Biochemist: The target is dynein light chain, and the binder is an 83-residue minibinder.

Target sequence: MDKKDEADYKRTHSFALVRGSDMPDEMRAETIEMCVTALEKFASDNEKAAKMIKETMDKTFGSLWNVVIGESFGLDITHDVKGLLYFYFCTVAICIWKCS

Starting design: GRREKIERPPLEPKNPNDDPDDIKVVSVDEEVDGNIVRIVAHVRYPSGEIEPVPLVLILEKAGTRVILTLDGRVLPIPLVDPN

Modelled complex:
Amino acid sequence: MDKKDEADYKRTHSFALVRGSDMPDEMRAETIEMCVTALEKFASDNEKAAKMIKETMDKTFGSLWNVVIGESFGLDITHDVKGLLYFYFCTVAICIWKCS
Amino acid sequence: GRREKIERPPLEPKNPNDDPDDIKVVSVDEEVDGNIVRIVAHVRYPSGEIEPVPLVLILEKAGTRVILTLDGRVLPIPLVDPN
Repeated sequence: MDKKDEADYKRTHSFALVRGSDMPDEMRAETIEMCVTALEKFASDNEKAAKMIKETMDKTFGSLWNVVIGESFGLDITHDVKGLLYFYFCTVAICIWKCS
Repeated sequence: GRREKIERPPLEPKNPNDDPDDIKVVSVDEEVDGNIVRIVAHVRYPSGEIEPVPLVLILEKAGTRVILTLDGRVLPIPLVDPN
């Protein structure tokens, strides 16, 4: 694990709790960092954070991403293989999935 | 594609001494703005106070299969922009 990955791991895992994912490890870590960056940038506006997350995911990993942010929720979804991440950060739960 | 059920996390109490099971969603409001769905859950805390707890969905397309659950309420999410 390089030093950048270790620093990202410490920062995000101090506040992030992964609840479920089928993403490869590097993709999952990068996605969590994107989400945390957006949530911190738009700390009082989860809609703007969610928009930034979707746009960044579409640009980085290809289109067709969906984003849910809220304090608590359950979902029944269909997602592409290696296209699911669900985690907590601070007071919110975030679910991100790709569905073609 | 894979079907997945995401388990509901409990709502967190404002007072850490309070029982999370005493927090209840008493009503839900939904607003659709194109591919954005804004939901406000109205939550009664053990104090008896009711507060809004928002959540937001940004969905890619209408074919996306989403069933949202809020503390025992099942909300089939409808849609991509009806315009």

Where does the binder sit?

Structural biologist: Along two target strands. One binder strand pairs with the target's Val67 and Ile69, beside a helix bearing Glu47, Lys51 and Lys54. Two others pair with the target's stretch from Gly74 to His79. All structures and binding outcomes here are computed, not measured.

Biochemist: If the starting design acquires I36H, which way is binding expected to move?

Structural biologist: Probably nowhere; predicted binding stays flat. The binder's Ile36 rests against the target's Glu47 and Lys51. Histidine keeps both contacts and adds a hydrogen bond to Glu47, which may gain little in competition with water. The starting design stays.

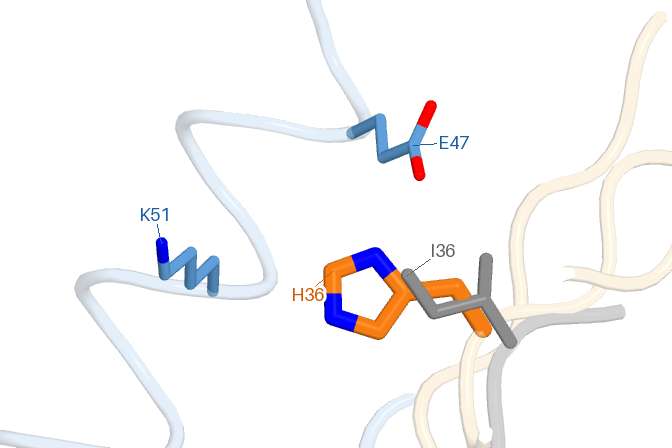
I36H beside target Glu47 and Lys51, with the old side chain gray, the new one orange and target residues blue. The close-ups each come from a single predicted structure, whose polar contacts are dashed; a bond that most other predictions lack is treated as absent in the text.

Biochemist: In which direction does T69D shift predicted affinity?

Structural biologist: Upward; predicted affinity rises. Threonine and aspartate both touch the target's Gly74 and pair with its backbone, so the local contacts don't explain the gain. Elsewhere, the binder's Glu4 and Arg8 gain hydrogen bonds to the target's His79 and Ser72, respectively. T69D is carried forward.

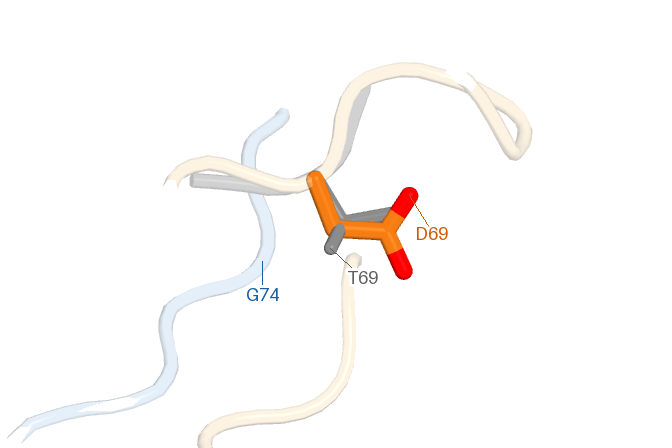
T69D beside target Gly74.

Biochemist: Would P9N/V56H be expected to bind more weakly than the best design so far, or more strongly?

Structural biologist: Far more weakly, by prediction. The binder's Pro9 lies against the target's Ser72 and Tyr88, while its Val56 meets Asn46 and Glu47 and pairs with Ile69. The variant cannot be placed reliably. A looser loop or a crowded strand could be responsible, and neither mutation is kept.

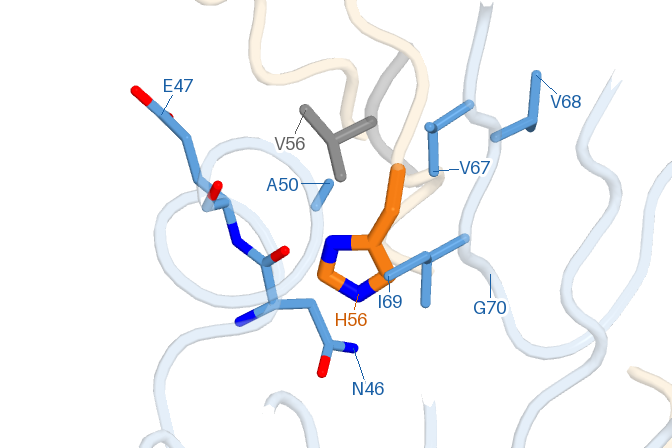
V56H laid onto the earlier pose, among target Asn46, Glu47, Ala50 and Ile69.

Biochemist: Is predicted binding enhanced by I6Y?

Structural biologist: No, it is predicted to diminish. The binder's Ile6 pairs with the target's Leu75 and touches Tyr86 and Cys95. Tyrosine pairs with Ile77 instead, and the binder's Arg2 switches backbone partner from His79 to Val81. The ring seems too bulky for the original spot, pushing the strand out of register. Ile6 stays.

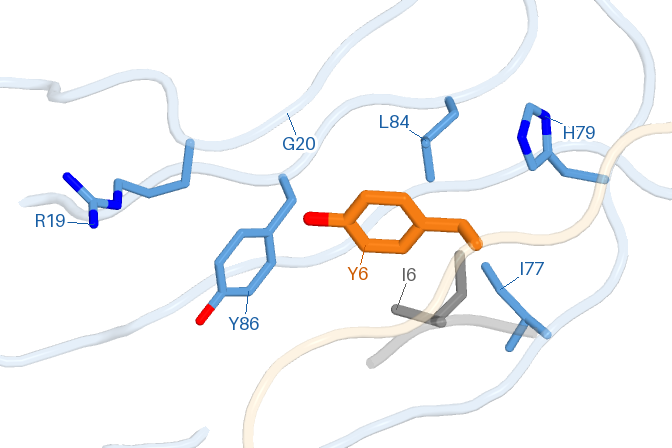
I6Y with the old binder laid onto the new pose, near target Ile77, His79, Leu84 and Tyr86.

Biochemist: Will R8P let the modelled binder engage more strongly?

Structural biologist: Yes, more strongly in the prediction. In the loop after the binder's first strand, Arg8 hydrogen-bonds to the target's Ser72 and touches Phe73. Proline gives up that bond and sits against Phe73 and Gly74. Its ring may hold the loop in a shape suited to this surface. R8P is carried forward.

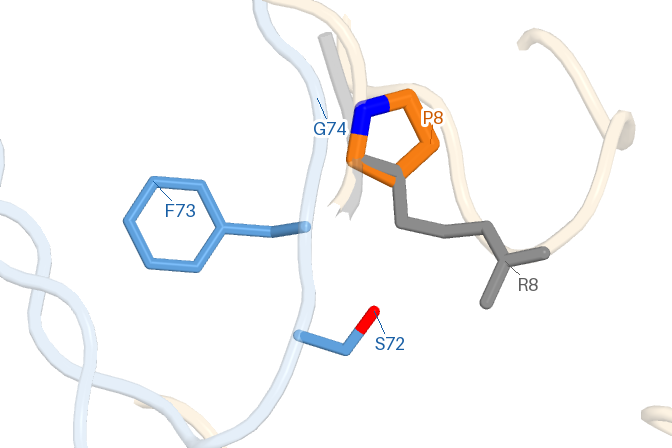
R8P beside target Ser72, Phe73 and Gly74.

Biochemist: Would E4V be expected to disrupt binding?

Structural biologist: No, predicted binding looks undisturbed. Like the binder's Glu4, valine pairs with the backbone of the target's Ile77 and touches His79 and Leu84. It also leans on Ile77. The charge appears dispensable, but with no clear gain, Glu4 stays.

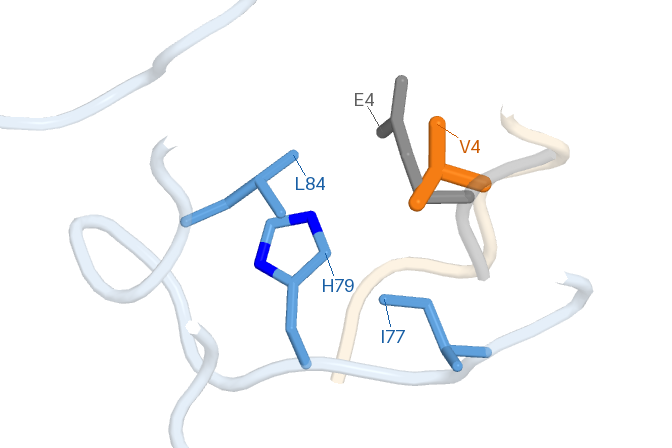
E4V beside target Ile77, His79 and Leu84.

Biochemist: Suppose the best design so far acquires N35H. Where does predicted binding go?

Structural biologist: Sharply downward, the prediction says. The binder's Asn35 only grazes the target's Lys54, and histidine makes no lasting contact. The binder also loses Glu60's hydrogen bond to target Leu64 and Ile67's packing against target Asp76. These changes hardly explain so large a drop. Asn35 stays.

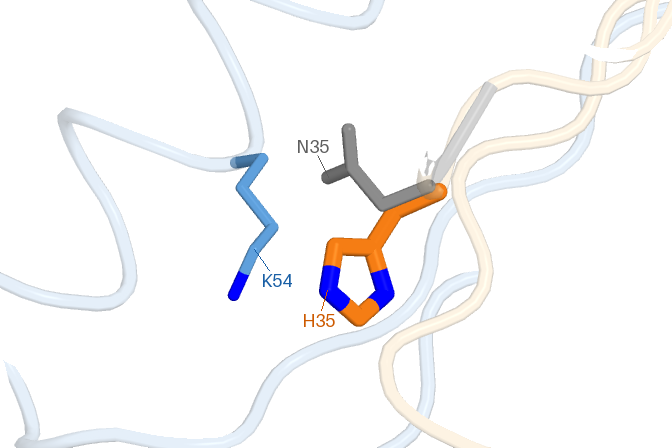
N35H near target Lys54.

Biochemist: Which way should R38M/V53R shift computed affinity?

Structural biologist: Downward; computed affinity drops steeply. The binder's Arg38 forms a salt bridge with the target's Glu47, and its Val53 touches Glu71. No dependable arrangement emerges for the variant. Methionine cannot keep the salt bridge, but a bulky arginine at 53 could also be responsible. Both are left behind.

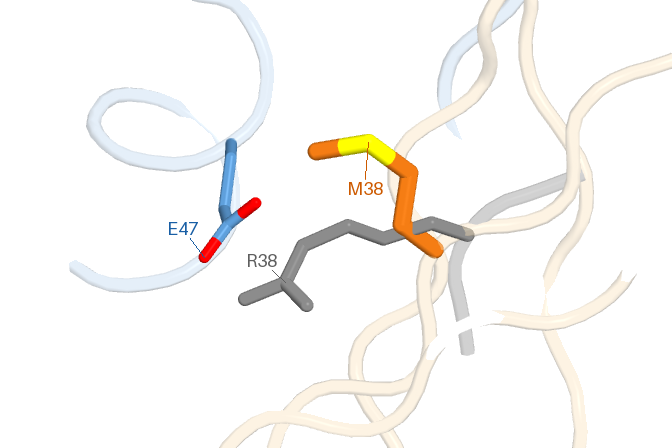
R38M laid onto the earlier pose, beside target Glu47.

Biochemist: Is L11D/L59V predicted to be weaker or stronger than the best design so far?

Structural biologist: Much weaker in the model. Both leucines sit in binder loops, Leu11 against the target's Ser72 and Leu59 against its Asn66. The variant's placement is uncertain. Charging one side chain and shortening the other may cost nonpolar packing, though this round cannot separate them. Both leucines stay.

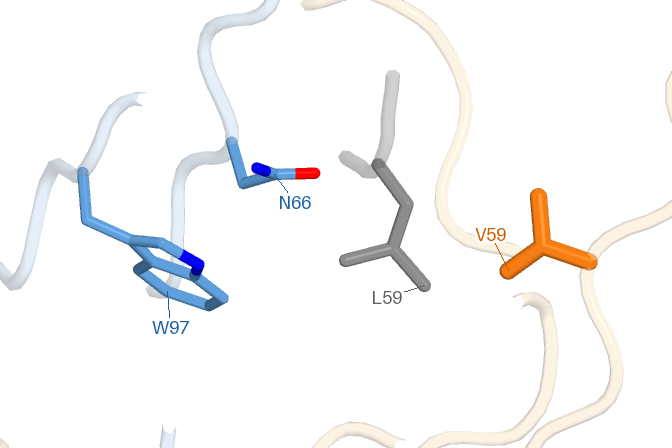
L59V laid onto the earlier pose, near target Asn66 and Trp97.

Biochemist: Does E4D enhance modelled binding?

Structural biologist: No, modelled binding is diminished. Aspartate keeps the contacts of the binder's Glu4 and adds a hydrogen bond to the target's His79, but distant contacts with the target's Lys51, Glu71 and Leu64 slip. Since valine is tolerated here, aspartate's poorer fit to a strand may matter more than its length. Glu4 stays.

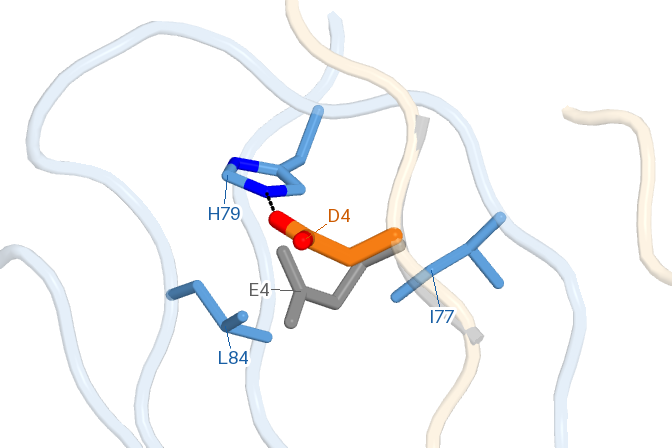
E4D beside target Ile77, His79 and Leu84.

Biochemist: Will E4K/L59N give a stronger predicted hold on the target?

Structural biologist: No, a far weaker one is predicted, with no trustworthy pose. Lysine reverses the binder's charge beside the target's His79 and Leu84, while asparagine puts a polar group where leucine meets the target's Asn66. Both variants that replace Leu59 fare badly, which casts suspicion on that change without isolating it. Neither mutation is kept.

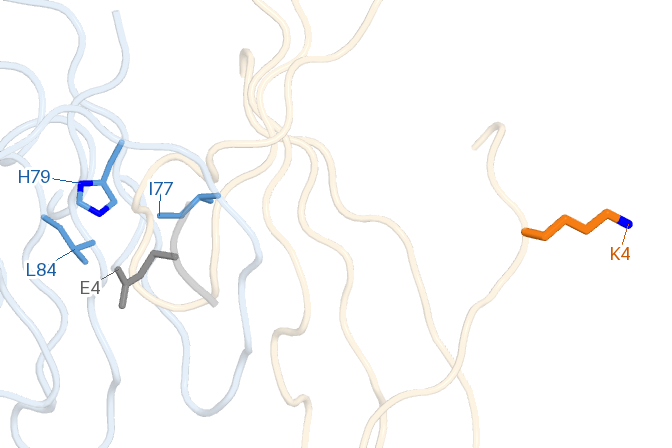
E4K laid onto the earlier pose, beside target Ile77, His79 and Leu84.

Biochemist: Would V56K disrupt binding in the model?

Structural biologist: Yes, predicted binding is severely disrupted. The binder's Val56 tucks against the target's Asn46 and Glu47 while pairing with Ile69. The variant finds no convincing pose. Lysine might seem to suit Glu47, but a long, charged side chain probably fits poorly where strand meets helix. Val56 stays.

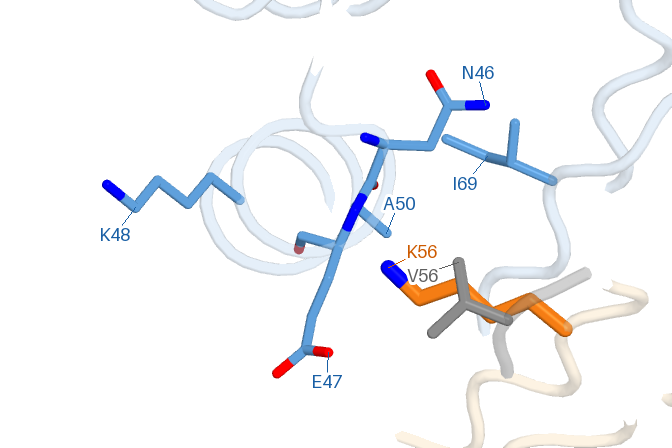
V56K laid onto the earlier pose, among target Asn46, Glu47, Lys48, Ala50 and Ile69.

Biochemist: If N35D goes in, which way is binding expected to move?

Structural biologist: Far downward, by prediction. Aspartate lacks even asparagine's faint contact with the target's Lys54. The binder shifts, its Pro9 and Leu11 losing their packing against target Ser72, and its Ile36 against Lys51. As histidine also fares badly, Asn35 may support the shape of the binder's own loop. It stays.

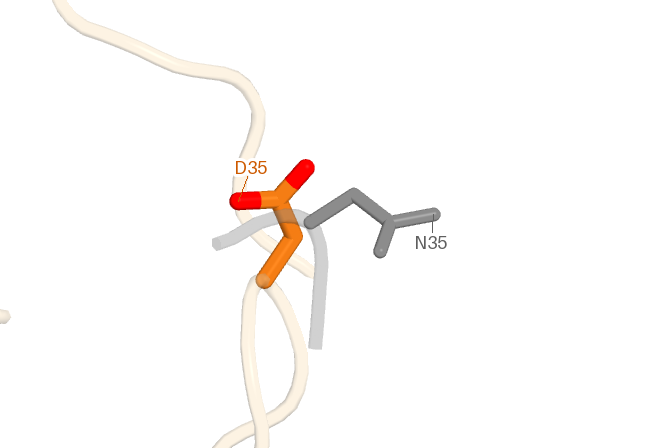
N35D with the old binder laid onto the new pose and no target residue close enough to draw.

Biochemist: What direction do you predict for affinity with V56D/I67R?

Structural biologist: Downward; expected affinity falls a long way. The binder's Val56 and Ile67 pair with the target's Ile69 and Asp76, respectively, and the variant's contacts can't be trusted. Aspartate beside the target's Glu47 could be repelled, though the arginine may contribute too. Neither is kept.

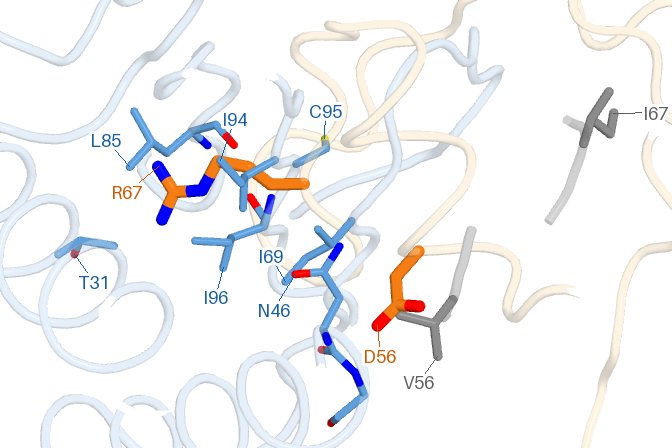
V56D/I67R laid onto the earlier pose, with target residues including Asn46, Glu47, Ile69 and Cys95.

Biochemist: Would I67H come out weaker or stronger in the prediction?

Structural biologist: Weaker, as modelled. Histidine keeps the backbone bond from the binder's Ile67 to the target's Asp76 but loses the packing against it. A branched, nonpolar side chain probably suits this strand better. Ile67 stays.

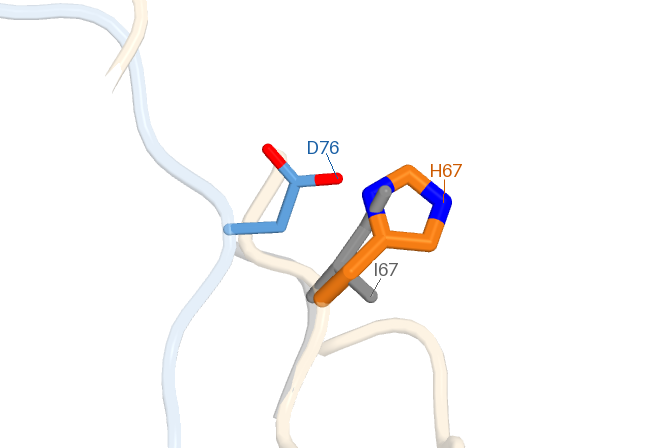
I67H beside target Asp76.

Biochemist: Is computed binding enhanced by E60G?

Structural biologist: No, computed binding is essentially unaltered. The binder's Glu60 forms a salt bridge with the target's Lys54 and contacts Leu64, but also lies near the target's negative Asp58. Glycine keeps only the backbone hydrogen bond to Asn66. Losing an attraction and a repulsion together may even out. Glu60 stays.

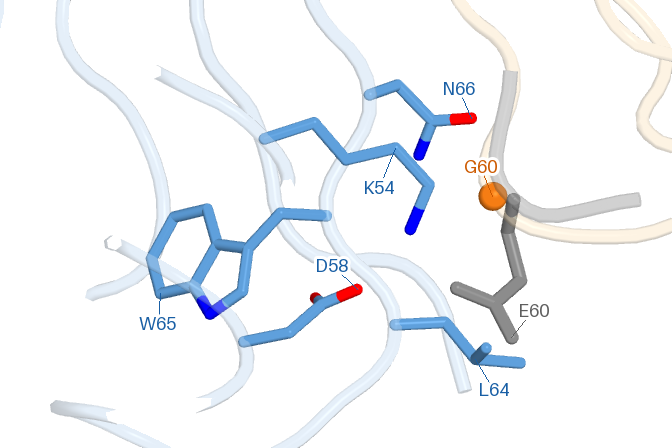
E60G among target Lys54, Asp58, Leu64 and Asn66.

Biochemist: Will E12P/D71L let the binder engage more strongly in the model?

Structural biologist: Yes, stronger binding is predicted. The binder's loop residues Glu12 and Asp71 have no stable target contact, and their replacements only brush the target, Pro12 at Glu71 and Leu71 at Ser72. Less negative charge near the target's Glu71, or a stiffer loop, might help, but neither mutation can be credited alone. Both are carried forward.

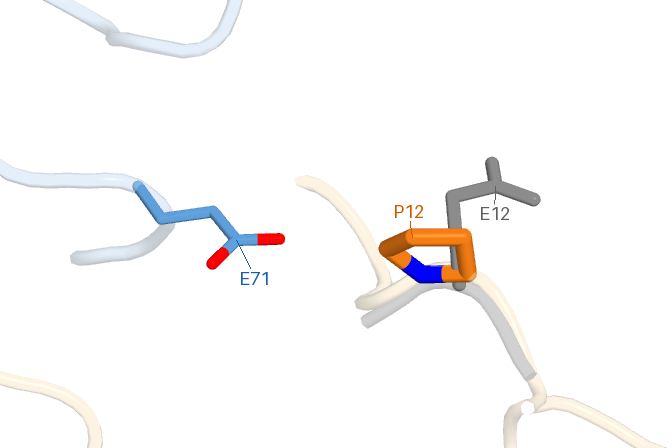
E12P near target Glu71.

Biochemist: Would R2L/E4H be predicted to disrupt binding?

Structural biologist: No, modelled binding looks undisturbed. The binder's Leu2 loses arginine's salt bridge to the target's Asp22 but still touches His79 and Val81. Its His4 rests against Leu84, though no longer His79. Both keep their backbone pairing, which may matter most here. Neither mutation is adopted.

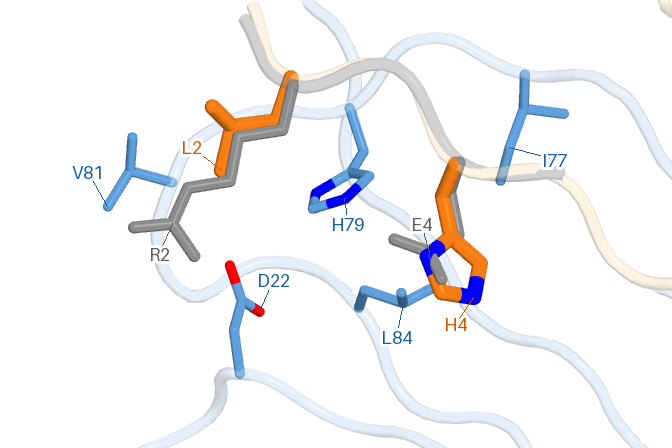
R2L/E4H among target Asp22, Ile77, His79, Val81 and Leu84.

Biochemist: If the best design so far takes on I6V, where does predicted binding move?

Structural biologist: Downward, in the prediction. Valine keeps the backbone bond to the target's Leu75 and the contact with Tyr86, but no longer nestles against Leu75. With tyrosine apparently too large and valine too small, this binder position seems sensitive to size. Ile6 stays.

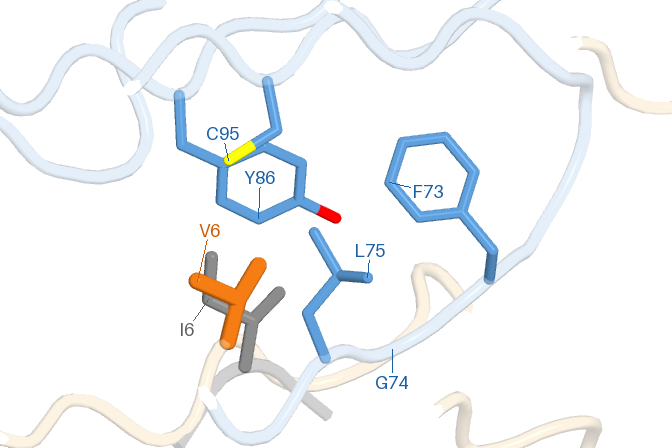
I6V near target Phe73, Leu75, Tyr86 and Cys95.

Biochemist: Which design is best overall?

Structural biologist: The one carrying R8P/E12P/T69D/D71L. It is predicted to bind far better than the start, and its interface is modelled with confidence.

Final design: GRREKIEPPPLPPKNPNDDPDDIKVVSVDEEVDGNIVRIVAHVRYPSGEIEPVPLVLILEKAGTRVILDLLGRVLPIPLVDPN

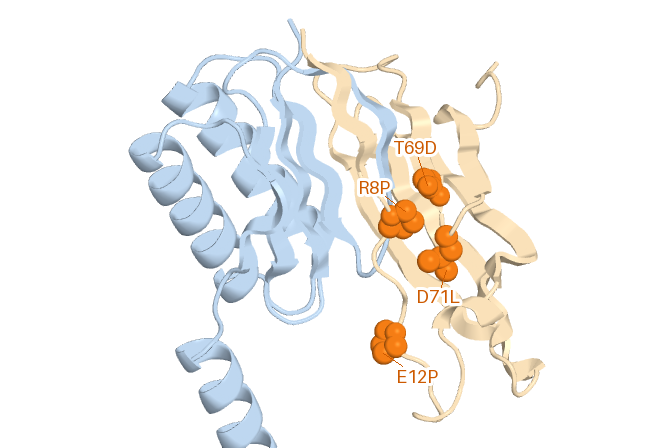
The whole final complex, with the target pale blue, the binder pale orange and the side chains changed by R8P/E12P/T69D/D71L as orange spheres.

Biochemist: What does this target want from a binder?

Structural biologist: The predictions favor backbone pairing along the target's strands, through binder positions 2, 4, 6, 56, 58, 67 and 69, supported by well-sized nonpolar side chains. That means isoleucine at 6 against the target's Leu75 and Tyr86, valine at 56 beside the helix, and isoleucine at 67 against Asp76. They also favor the binder's Pro8, Asn35 and Asp69, and Pro12 together with Leu71. Keeping Pro9, Leu11, Arg38, Val53 and Leu59 is prudent, although the evidence comes only from paired mutations.

The salt bridges from binder positions 2 and 60 look dispensable, and an added hydrogen bond need not help. The predictions argue against lysine at 56, tyrosine or valine at 6, aspartate at 4, histidine at 67, and histidine or aspartate at 35, even though that position scarcely meets the target.